The binder covers a mixed surface on a DUF1795 domain-containing protein from a Marinimicrobia bacterium: a strand and its polar turn, a short charged helix, and a patch rich in aromatic residues and proline. All structures and effects described here come from computation rather than measurement, so real binding may differ.

Target sequence: MNMKRLPKYLFGVLSLFILTSGCENKPPPALSMASVRWVTYKNERVGYTLQYPVAYTLQTSQTGRDILFRHNGFPAMAINYTTKGEADERGLWADHKAAGEIKLADQSWKQYIYNHYDGPFYMRTVSYVIILDSKFLALEFRTQNEKADSLQQHILDSFALSR

Starting binder: MIVLDNDNVRVRKFDGSIQITIKKEPPPDFAEKLILALYNKFGLYPRIRKLERRKDGRIKSLILSAYVFNPSKELIDFLRSL

Backbone model:
């Protein structure tokens, strides 16, 4: 019998669990700039440094190209370092709307905006992208605004090539 | 690399993420239900990379991505069962 997959997803029990489980995983409040303790992240394989809040926990891929920064489990920030071919294959930034360029630490960064759901949460991702050694280095942030907030701007301002 | 490929779903693993492609045209509410299931069961925050709908609302094409560094057997088994 060729049954549609719909019955698996129509069990109403999932909806009940969403109400009880989802509240514990919502995006945390933004950190207060006045109380942030900063930690330096150094990526020796790619060749850069930046500062991030100590409250973030990091998960790094084996190659060191993808870094995920979590705040209380929520994916607050990510870094990707990838070729154009891989970015196209992954669909990275394909749905992002170009939002101009900024100069930061003597680099010209292209800015992109993408509105989306992170699970059940409607979020905005702002990405800042430069070309480094013929690859795209992208810093992406979850935000409520069209630009980085003050904490995120501090992270961007701290970016430096470590050669 | 492709880590799952059956009649209903393909899963590709990239360095820090997976891409989930739904091969068959699922019911109109499938995307929302799948996203919620991935969030509630595995703590994932999937994003829609492609969602095309027919005029009647049925899903023509659906691609999701999520940050997953080491997908668990349980996650792959769940996706296999779609």
């Amino acid at each position: 019998m060729n049954m549609k997959r719909l019955p698996k997803y129509l069990f109403g029990v999932l909806s009940l669990f969403i109400l009880t489980s989802g509240c514990e995983n919502k995006p945390p409040p933004a950190l207060s700039m006045a109380s942030v303790r900063w930690v330096t992240y150094k990526n020796e394989r790619v060749g850069y440094t930046l500062q991030y809040p100590v409250a973030y926990t990091l998960q790094t891929s084996q190659t060191g190209r993808d870094i995920l920064f979590r705040h209380n489990g929520f994916p607050a920030m990510a870094i990707n370092y990838t070729t154009k071919g891989e970015a196209d294959e992954r669909g990275l930034w394909a749905d992002h709307k170009a939002a101009g360029e900024i100069k930061l630490a003597d680099q010209s960064w292209k800015q992109y905006i993408y509105n989306h759901y992170d699970g059940p949460f409607y979020m905005r991702t702002v990405s800042y992208v430069i070309i480094l050694d013929s690859k795209f280095l992208a810093l992406e942030f979850r935000t409520q605004n069209e630009k980085a907030d003050s904490l995120q701007q501090h992270i961007l301002d701290s970016f430096a090539l470590s050669r | 690399m492709i880590v799952l490929d059956n009649d209903n779903v393909r899963v590709r693993k990239f360095d820090g993420s997976i891409q989930i492609t739904i091969k068959k045209e699922p019911p109109p509410d499938f995307a929302e239900k799948l996203i919620l299931a991935l969030y509630n069961k595995f703590g994932l925050y999937p994003r829609i990379r492609k969602l095309e709908r027919r005029k009647d609302g049925r899903i023509k094409s659906l691609i999701l991505s999520a940050y997953v560094f080491n997908p668990s057997k349980e996650l792959i088994d769940f996706l296999r069962s779609l």

Each design makes substitutions in the parent, the best binder so far, and is compared with it.

## Design 1

Summary for Y67Q with F69Y: a predicted setback. In the parent, binder strand residue Y67 lies against target L68 and A78 and hydrogen-bonds to E140. Glutamine keeps only the L68 contact. In the adjoining binder loop, Y69 gains a hydrogen bond to the target L68 backbone but loses touch with D66, and the binder shifts. Either substitution could be responsible.

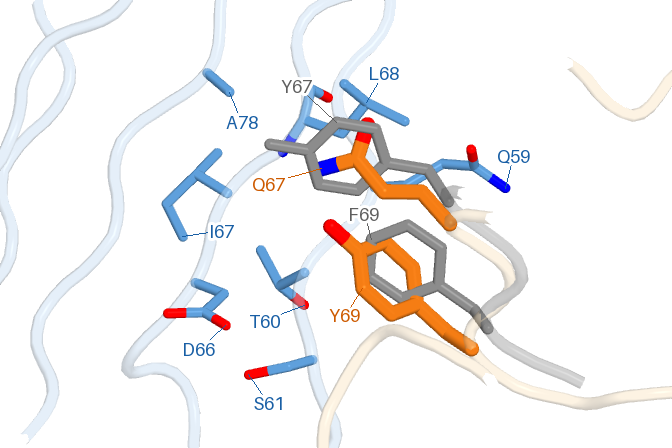
F69Y and Y67Q near target Q59, D66, L68 and A78, with old side chains gray, new ones orange and target residues blue. The close-ups each come from a single predicted structure, whose polar contacts are dashed; the discussion ignores those that don't recur across predictions.

## Design 2

S17K, K33L and L82Q together make predicted binding weaker. Binder strand residue S17 hydrogen-bonds to target R90. Lysine reaches target L92 but puts a positive charge beside that arginine, a plausible penalty. Binder L33, in the helix, adds contact with target L6, while position 82 stays off the interface.

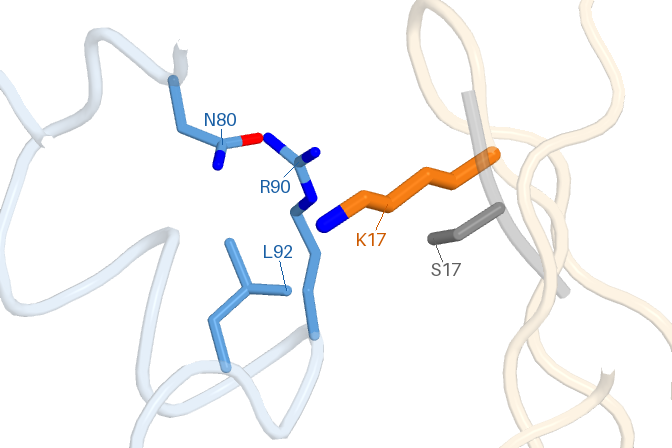
S17K with target N80, R90 and L92.

## Design 3

Y45E with F69Y seems to diminish predicted affinity sharply, leaving no reliable binding arrangement. Binder loop residue Y45 normally rests against target F74, P75, D118 and F121 and hydrogen-bonds to the N25 backbone. Glutamate probably suits this largely nonpolar patch poorly, especially beside an aspartate, though F69Y may contribute.

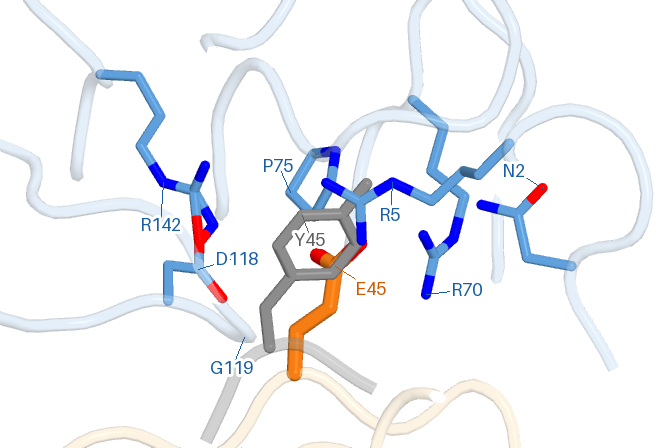
Y45E with target R70, P75, D118 and R142.

## Design 4

Summary for Y45K, F69H and L82E: a large predicted setback. The binder's placement becomes uncertain. Lysine removes the ring from the target's F74 and F121 patch, and histidine puts a smaller, more polar ring where binder F69 covers target Q59 to S61. Binder L82 has no lasting contact to lose.

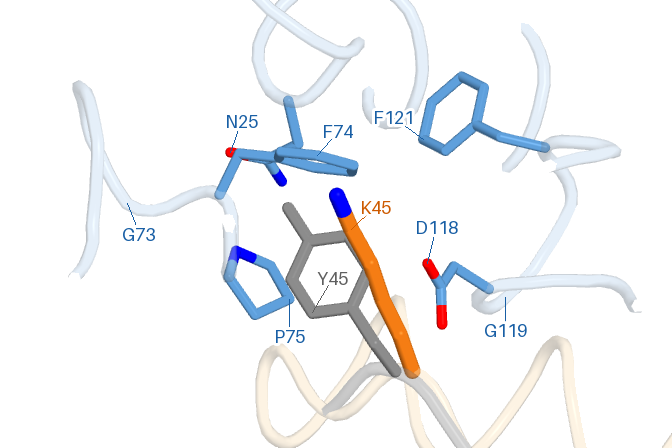
Y45K, laid onto the parent's pose, with target F74, P75, D118 and F121.

## Design 5

R12H, D15H and R47H make predicted binding much weaker, with no dependable placement. In the parent, binder strand residues R12 and R47 form salt bridges with target E89 and E140, respectively, and loop residue D15 hydrogen-bonds to target S61 and T63. Histidine is mostly uncharged and differs in reach, so it likely replaces these interactions poorly.

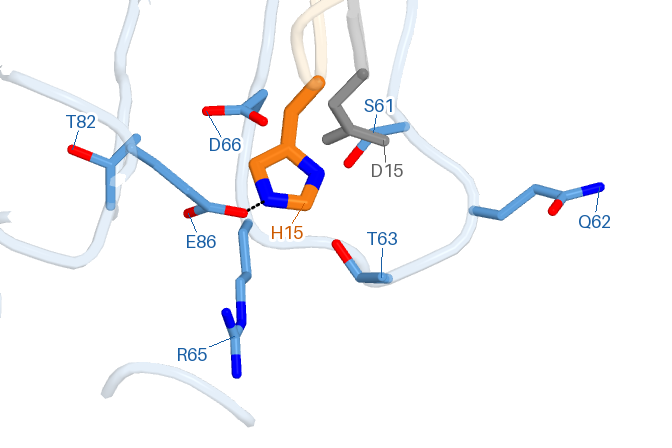
D15H with target S61, Q62, T63 and D66.

## Design 6

I35H, N40V and Y45K appear to diminish predicted affinity greatly. Again no trustworthy complex emerges. In the parent's helix, I35 touches target G119 and N40 only grazes target I18. Every design with a charge at binder position 45 has fared badly, which suggests a need for a ring, although none tests it alone.

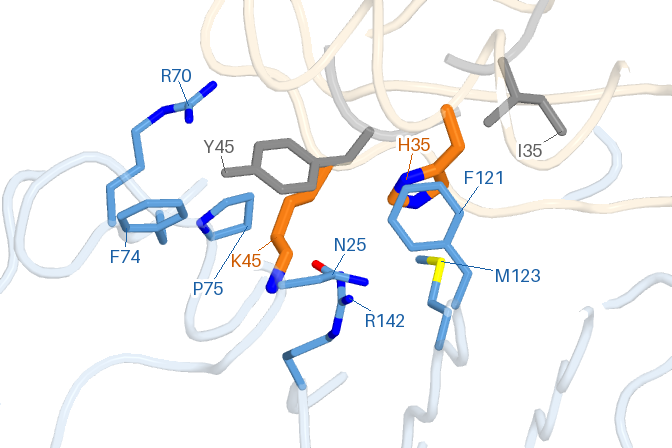
Y45K and I35H with target N25, F74, P75 and F121.

## Design 7

Summary for F69Y alone: a predicted setback. Tyrosine still covers target Q59 to S61 and hydrogen-bonds to the L68 backbone, but gives up phenylalanine's packing against D66 and L68. The binder shifts, and its D15 and G16 lose their hydrogen bonds to target D66. The added hydroxyl apparently costs more in fit than it returns.

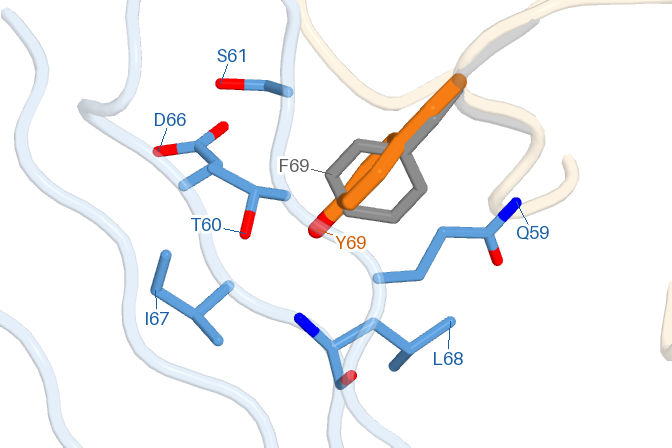
F69Y, with the parent laid onto the new pose, beside target Q59, S61, D66 and L68.

## Design 8

Y67M makes modelled binding weaker. Methionine preserves the contacts with target L68 and A78 but cannot supply tyrosine's hydrogen bond to target E140, and the binder moves. Glutamine also loses that bond in design 1, so this site seems to favor a rigid ring with a polar tip.

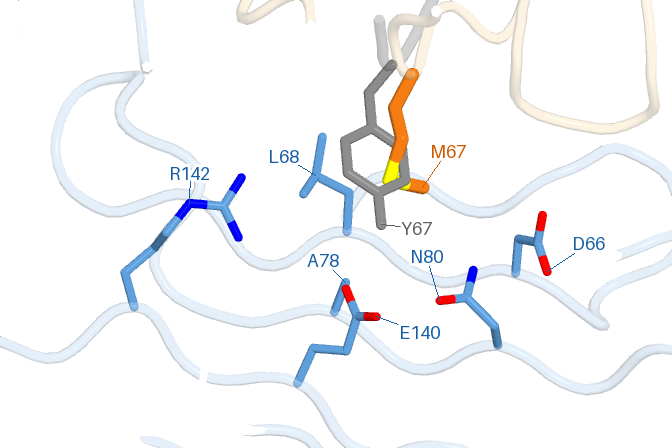
Y67M with target L68, A78, N80 and E140.

## Design 9

A37G with F69Y seems to lower predicted affinity. Binder position 37 makes no steady contact with either side chain, though glycine can destabilize a helix. Binder Y69 again loses packing against target D66 and L68, so F69Y may be explanation enough.

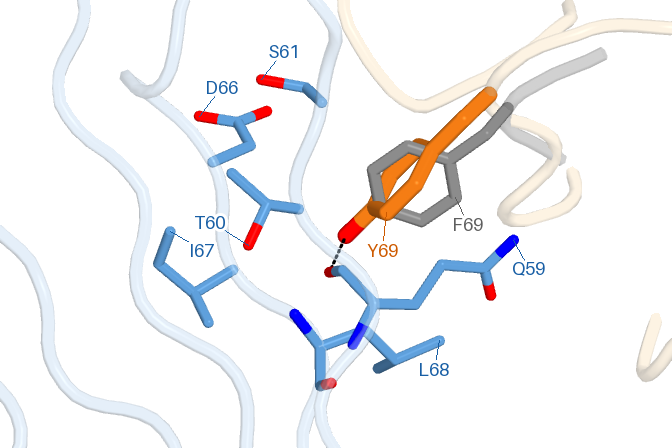
F69Y with target Q59, T60, S61, D66 and L68.

## Design 10

Summary for D15I: a large predicted setback. This substitution alone leaves the binder without a reliable position. Its aspartate hydrogen-bonds to target S61 and T63, which isoleucine's side chain cannot do. That polar fit apparently outweighs any repulsion from nearby target D66, and its loss could also explain design 5.

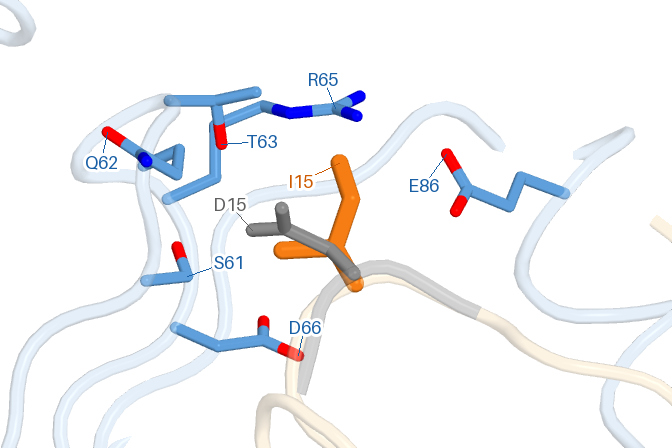
D15I, laid onto the parent's pose, with target S61, T63 and D66.

## Design 11

F14W with P27Y makes predicted binding essentially no different. In the binder loop, W14 lies against target E89 and R90 just as phenylalanine does, and position 27 stays clear of the target. The binder shifts, but the larger ring finds no new partner. The starting binder remains the parent.

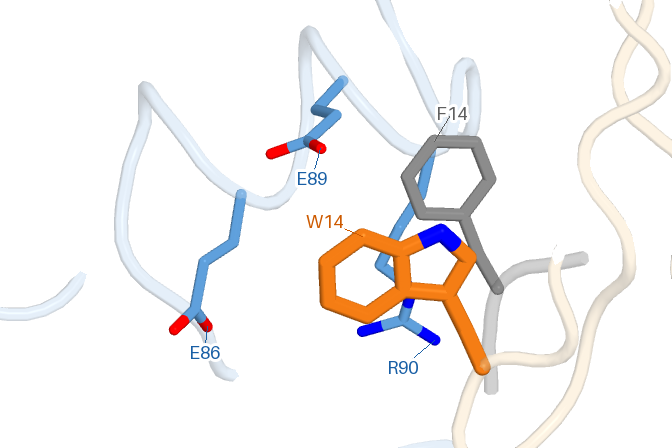
F14W with target E86, E89 and R90.

## Design 12

P27W with R53V seems to enhance predicted affinity. Binder W27 makes no steady contact, but strand residue V53 meets target L6, a nonpolar pairing that arginine does not make. As the binder shifts, its R49 gains a salt bridge to target D95 and a hydrogen bond to the D88 backbone. Valine is the more direct explanation, though it is not isolated. This design becomes the parent.

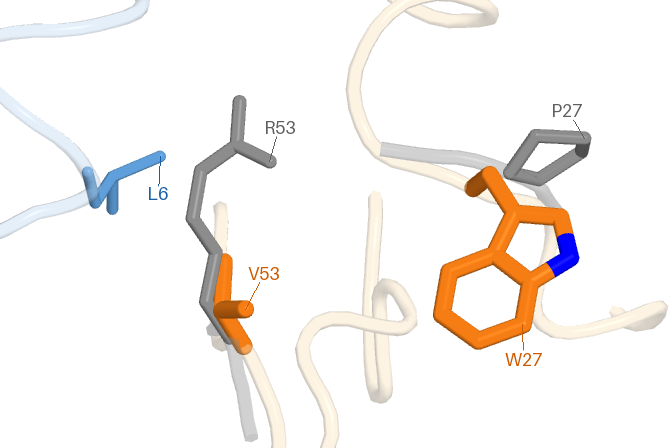
R53V and P27W, with the previous parent laid onto the new pose, and target L6.

## Design 13

Summary for D15E, L36V and L51R: a predicted setback. Binder E15 keeps the hydrogen bonds to target S61 and T63, V36 still touches target F17, and position 51 has no steady contact before or after. The binder shifts, however, losing the bonds from its G16 to target D66 and its S17 to target R90. The longer glutamate may displace the loop, but the other substitutions could also matter.

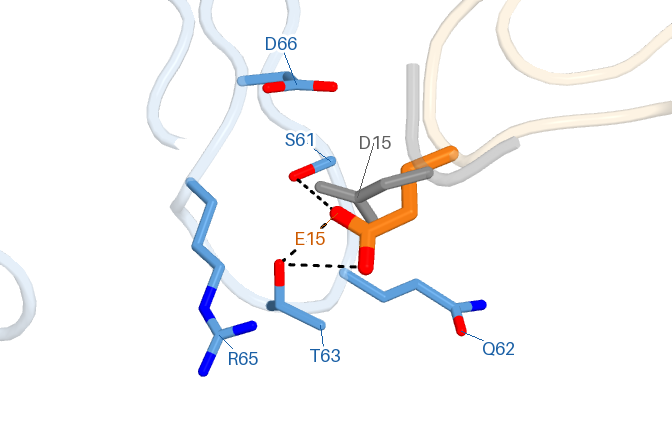
D15E with target S61, T63 and D66.

## Design 14

K33I with F69Y makes computed binding weaker. Binder K33 only brushes target F17, and isoleucine makes no lasting contact. Binder Y69 hydrogen-bonds to the target T60 backbone but loses packing against D66, I67 and L68, much as it does in the earlier parent.

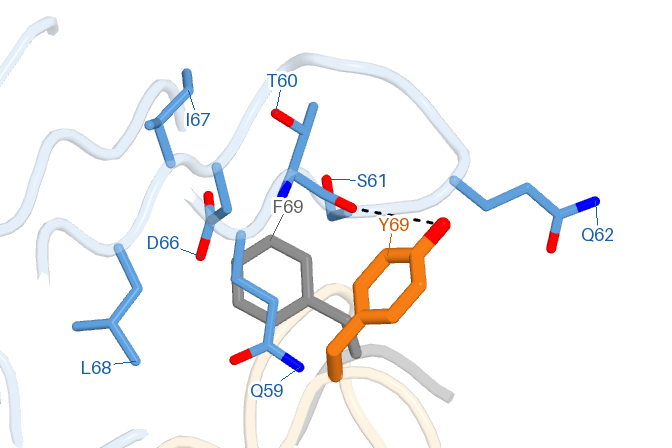
F69Y with target T60, D66, I67 and L68.

## Design 15

F14S with Y39F appears to diminish predicted affinity. Binder F14 spans target E86, E89 and R90, whereas serine reaches only R90. In the binder helix, F39 keeps tyrosine's contacts with target P120 and F121 and adds N25. Lost coverage at position 14 is therefore the likelier cause.

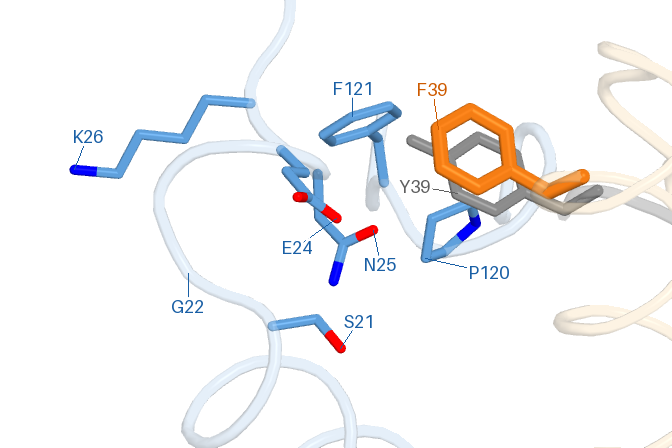
Y39F with target N25, P120 and F121.

## Design 16

Summary for S17W: a predicted improvement. Serine offers only a hydrogen bond to target R90. Tryptophan lies against target E86, E89 and R90 and hydrogen-bonds to E86, taking over the E89 and R90 contacts from binder F14. A broad, neutral ring with a hydrogen-bond donor seems to suit these long charged side chains, without the repulsion lysine may bring. This design becomes the parent.

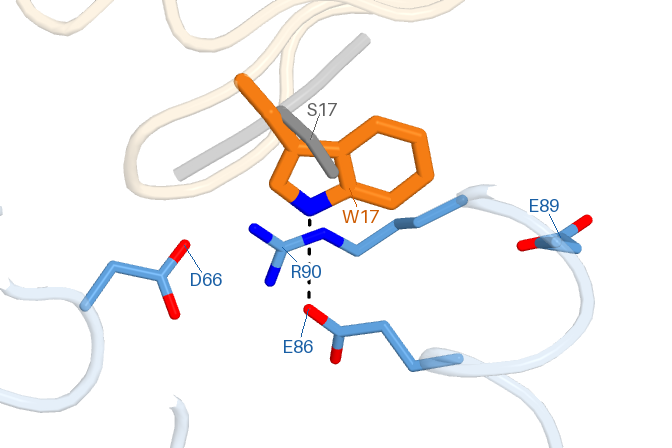
S17W with target E86, E89 and R90.

## Design 17

W27A, Y39L and Y45F together make predicted binding stronger. Binder F45 keeps tyrosine's packing against target G73, F74, P75, D118 and F121, suggesting that the ring matters more than the hydroxyl. Binder L39 retains target P120 but releases F121, and position 27 remains out of contact. Elsewhere, binder L36 gains target L14 and binder G43 hydrogen-bonds to target R70. No single substitution can take the credit, and all carry forward into the new parent.

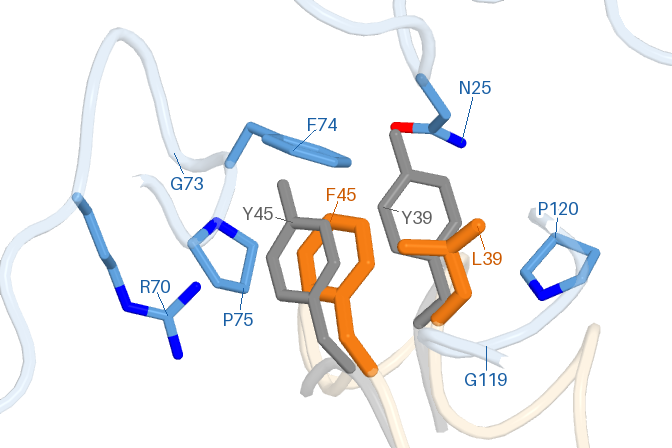
Y45F and Y39L with target R70, F74, P75 and P120.

## Design 18

P46S with R47I seems to diminish predicted affinity sharply. Binder P46 rests against target G119, sharing a backbone hydrogen bond with it. Binder R47 forms a salt bridge with target E140, hydrogen-bonds to the G91 backbone and contacts L92 and H116. Their replacements only skim the surface, the binder shifts, and its W17 loses target E86 and E89. Losing either proline's rigidity or arginine's charge and reach could explain this.

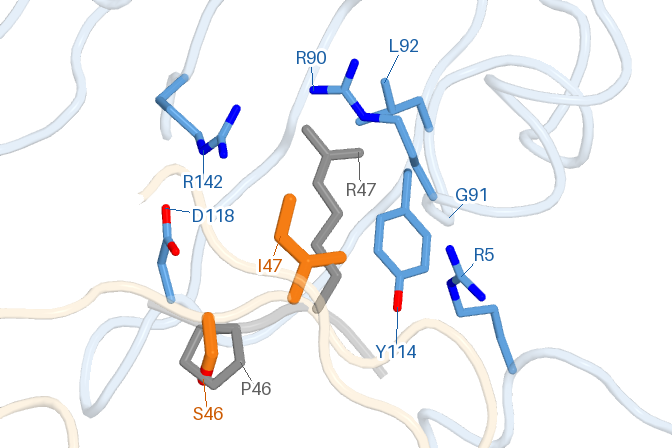
R47I and P46S with target G91, Y114, D118 and R142.

## What the target favors

Design 17 is the best overall, with a confidently modelled interface and predicted binding far better than the start. Relative to the starting binder, it carries S17W, P27A, Y39L, Y45F and R53V.

Final binder: MIVLDNDNVRVRKFDGWIQITIKKEPAPDFAEKLILALLNKFGLFPRIRKLEVRKDGRIKSLILSAYVFNPSKELIDFLRSL

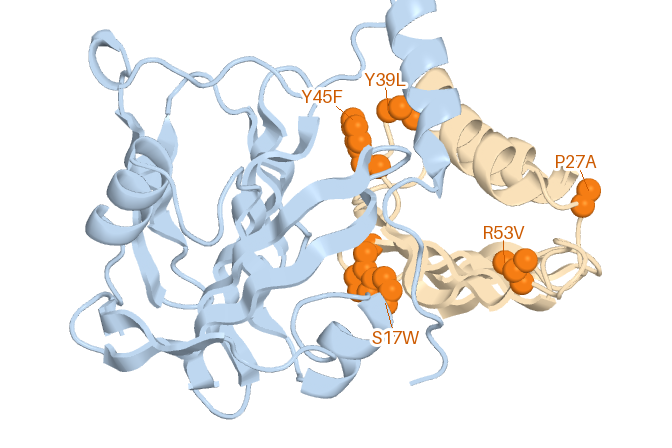
The final complex, with the target pale blue, the binder pale orange and side chains that differ from the start as orange spheres.

The predictions favor aromatic side chains at several binder positions: tryptophan at 17 against target E86, E89 and R90; phenylalanine at 45 on the F74, P75 and F121 patch; tyrosine at 67 over L68 and A78, its hydroxyl now reaching N80; and phenylalanine at 69 along Q59 to S61, D66 and L68.

They also favor keeping the binder's polar anchors: D15 at target S61 and T63, and R47 at target E140, with binder P46 beside it on G119. Binder R12 and R49 add salt bridges to target E89 and D88. Nonpolar binder residues I35, L36, L39, I48 and L51 cover target L6, L10, F11, L14, I18 and P120, though their individual importance is untested.

The clearest substitutions to avoid, each predicted to hurt on its own, are D15I, Y67M and F69Y. Combined substitutions also argue against a charge at binder position 45, lysine at 17, serine at 14 and replacing R47.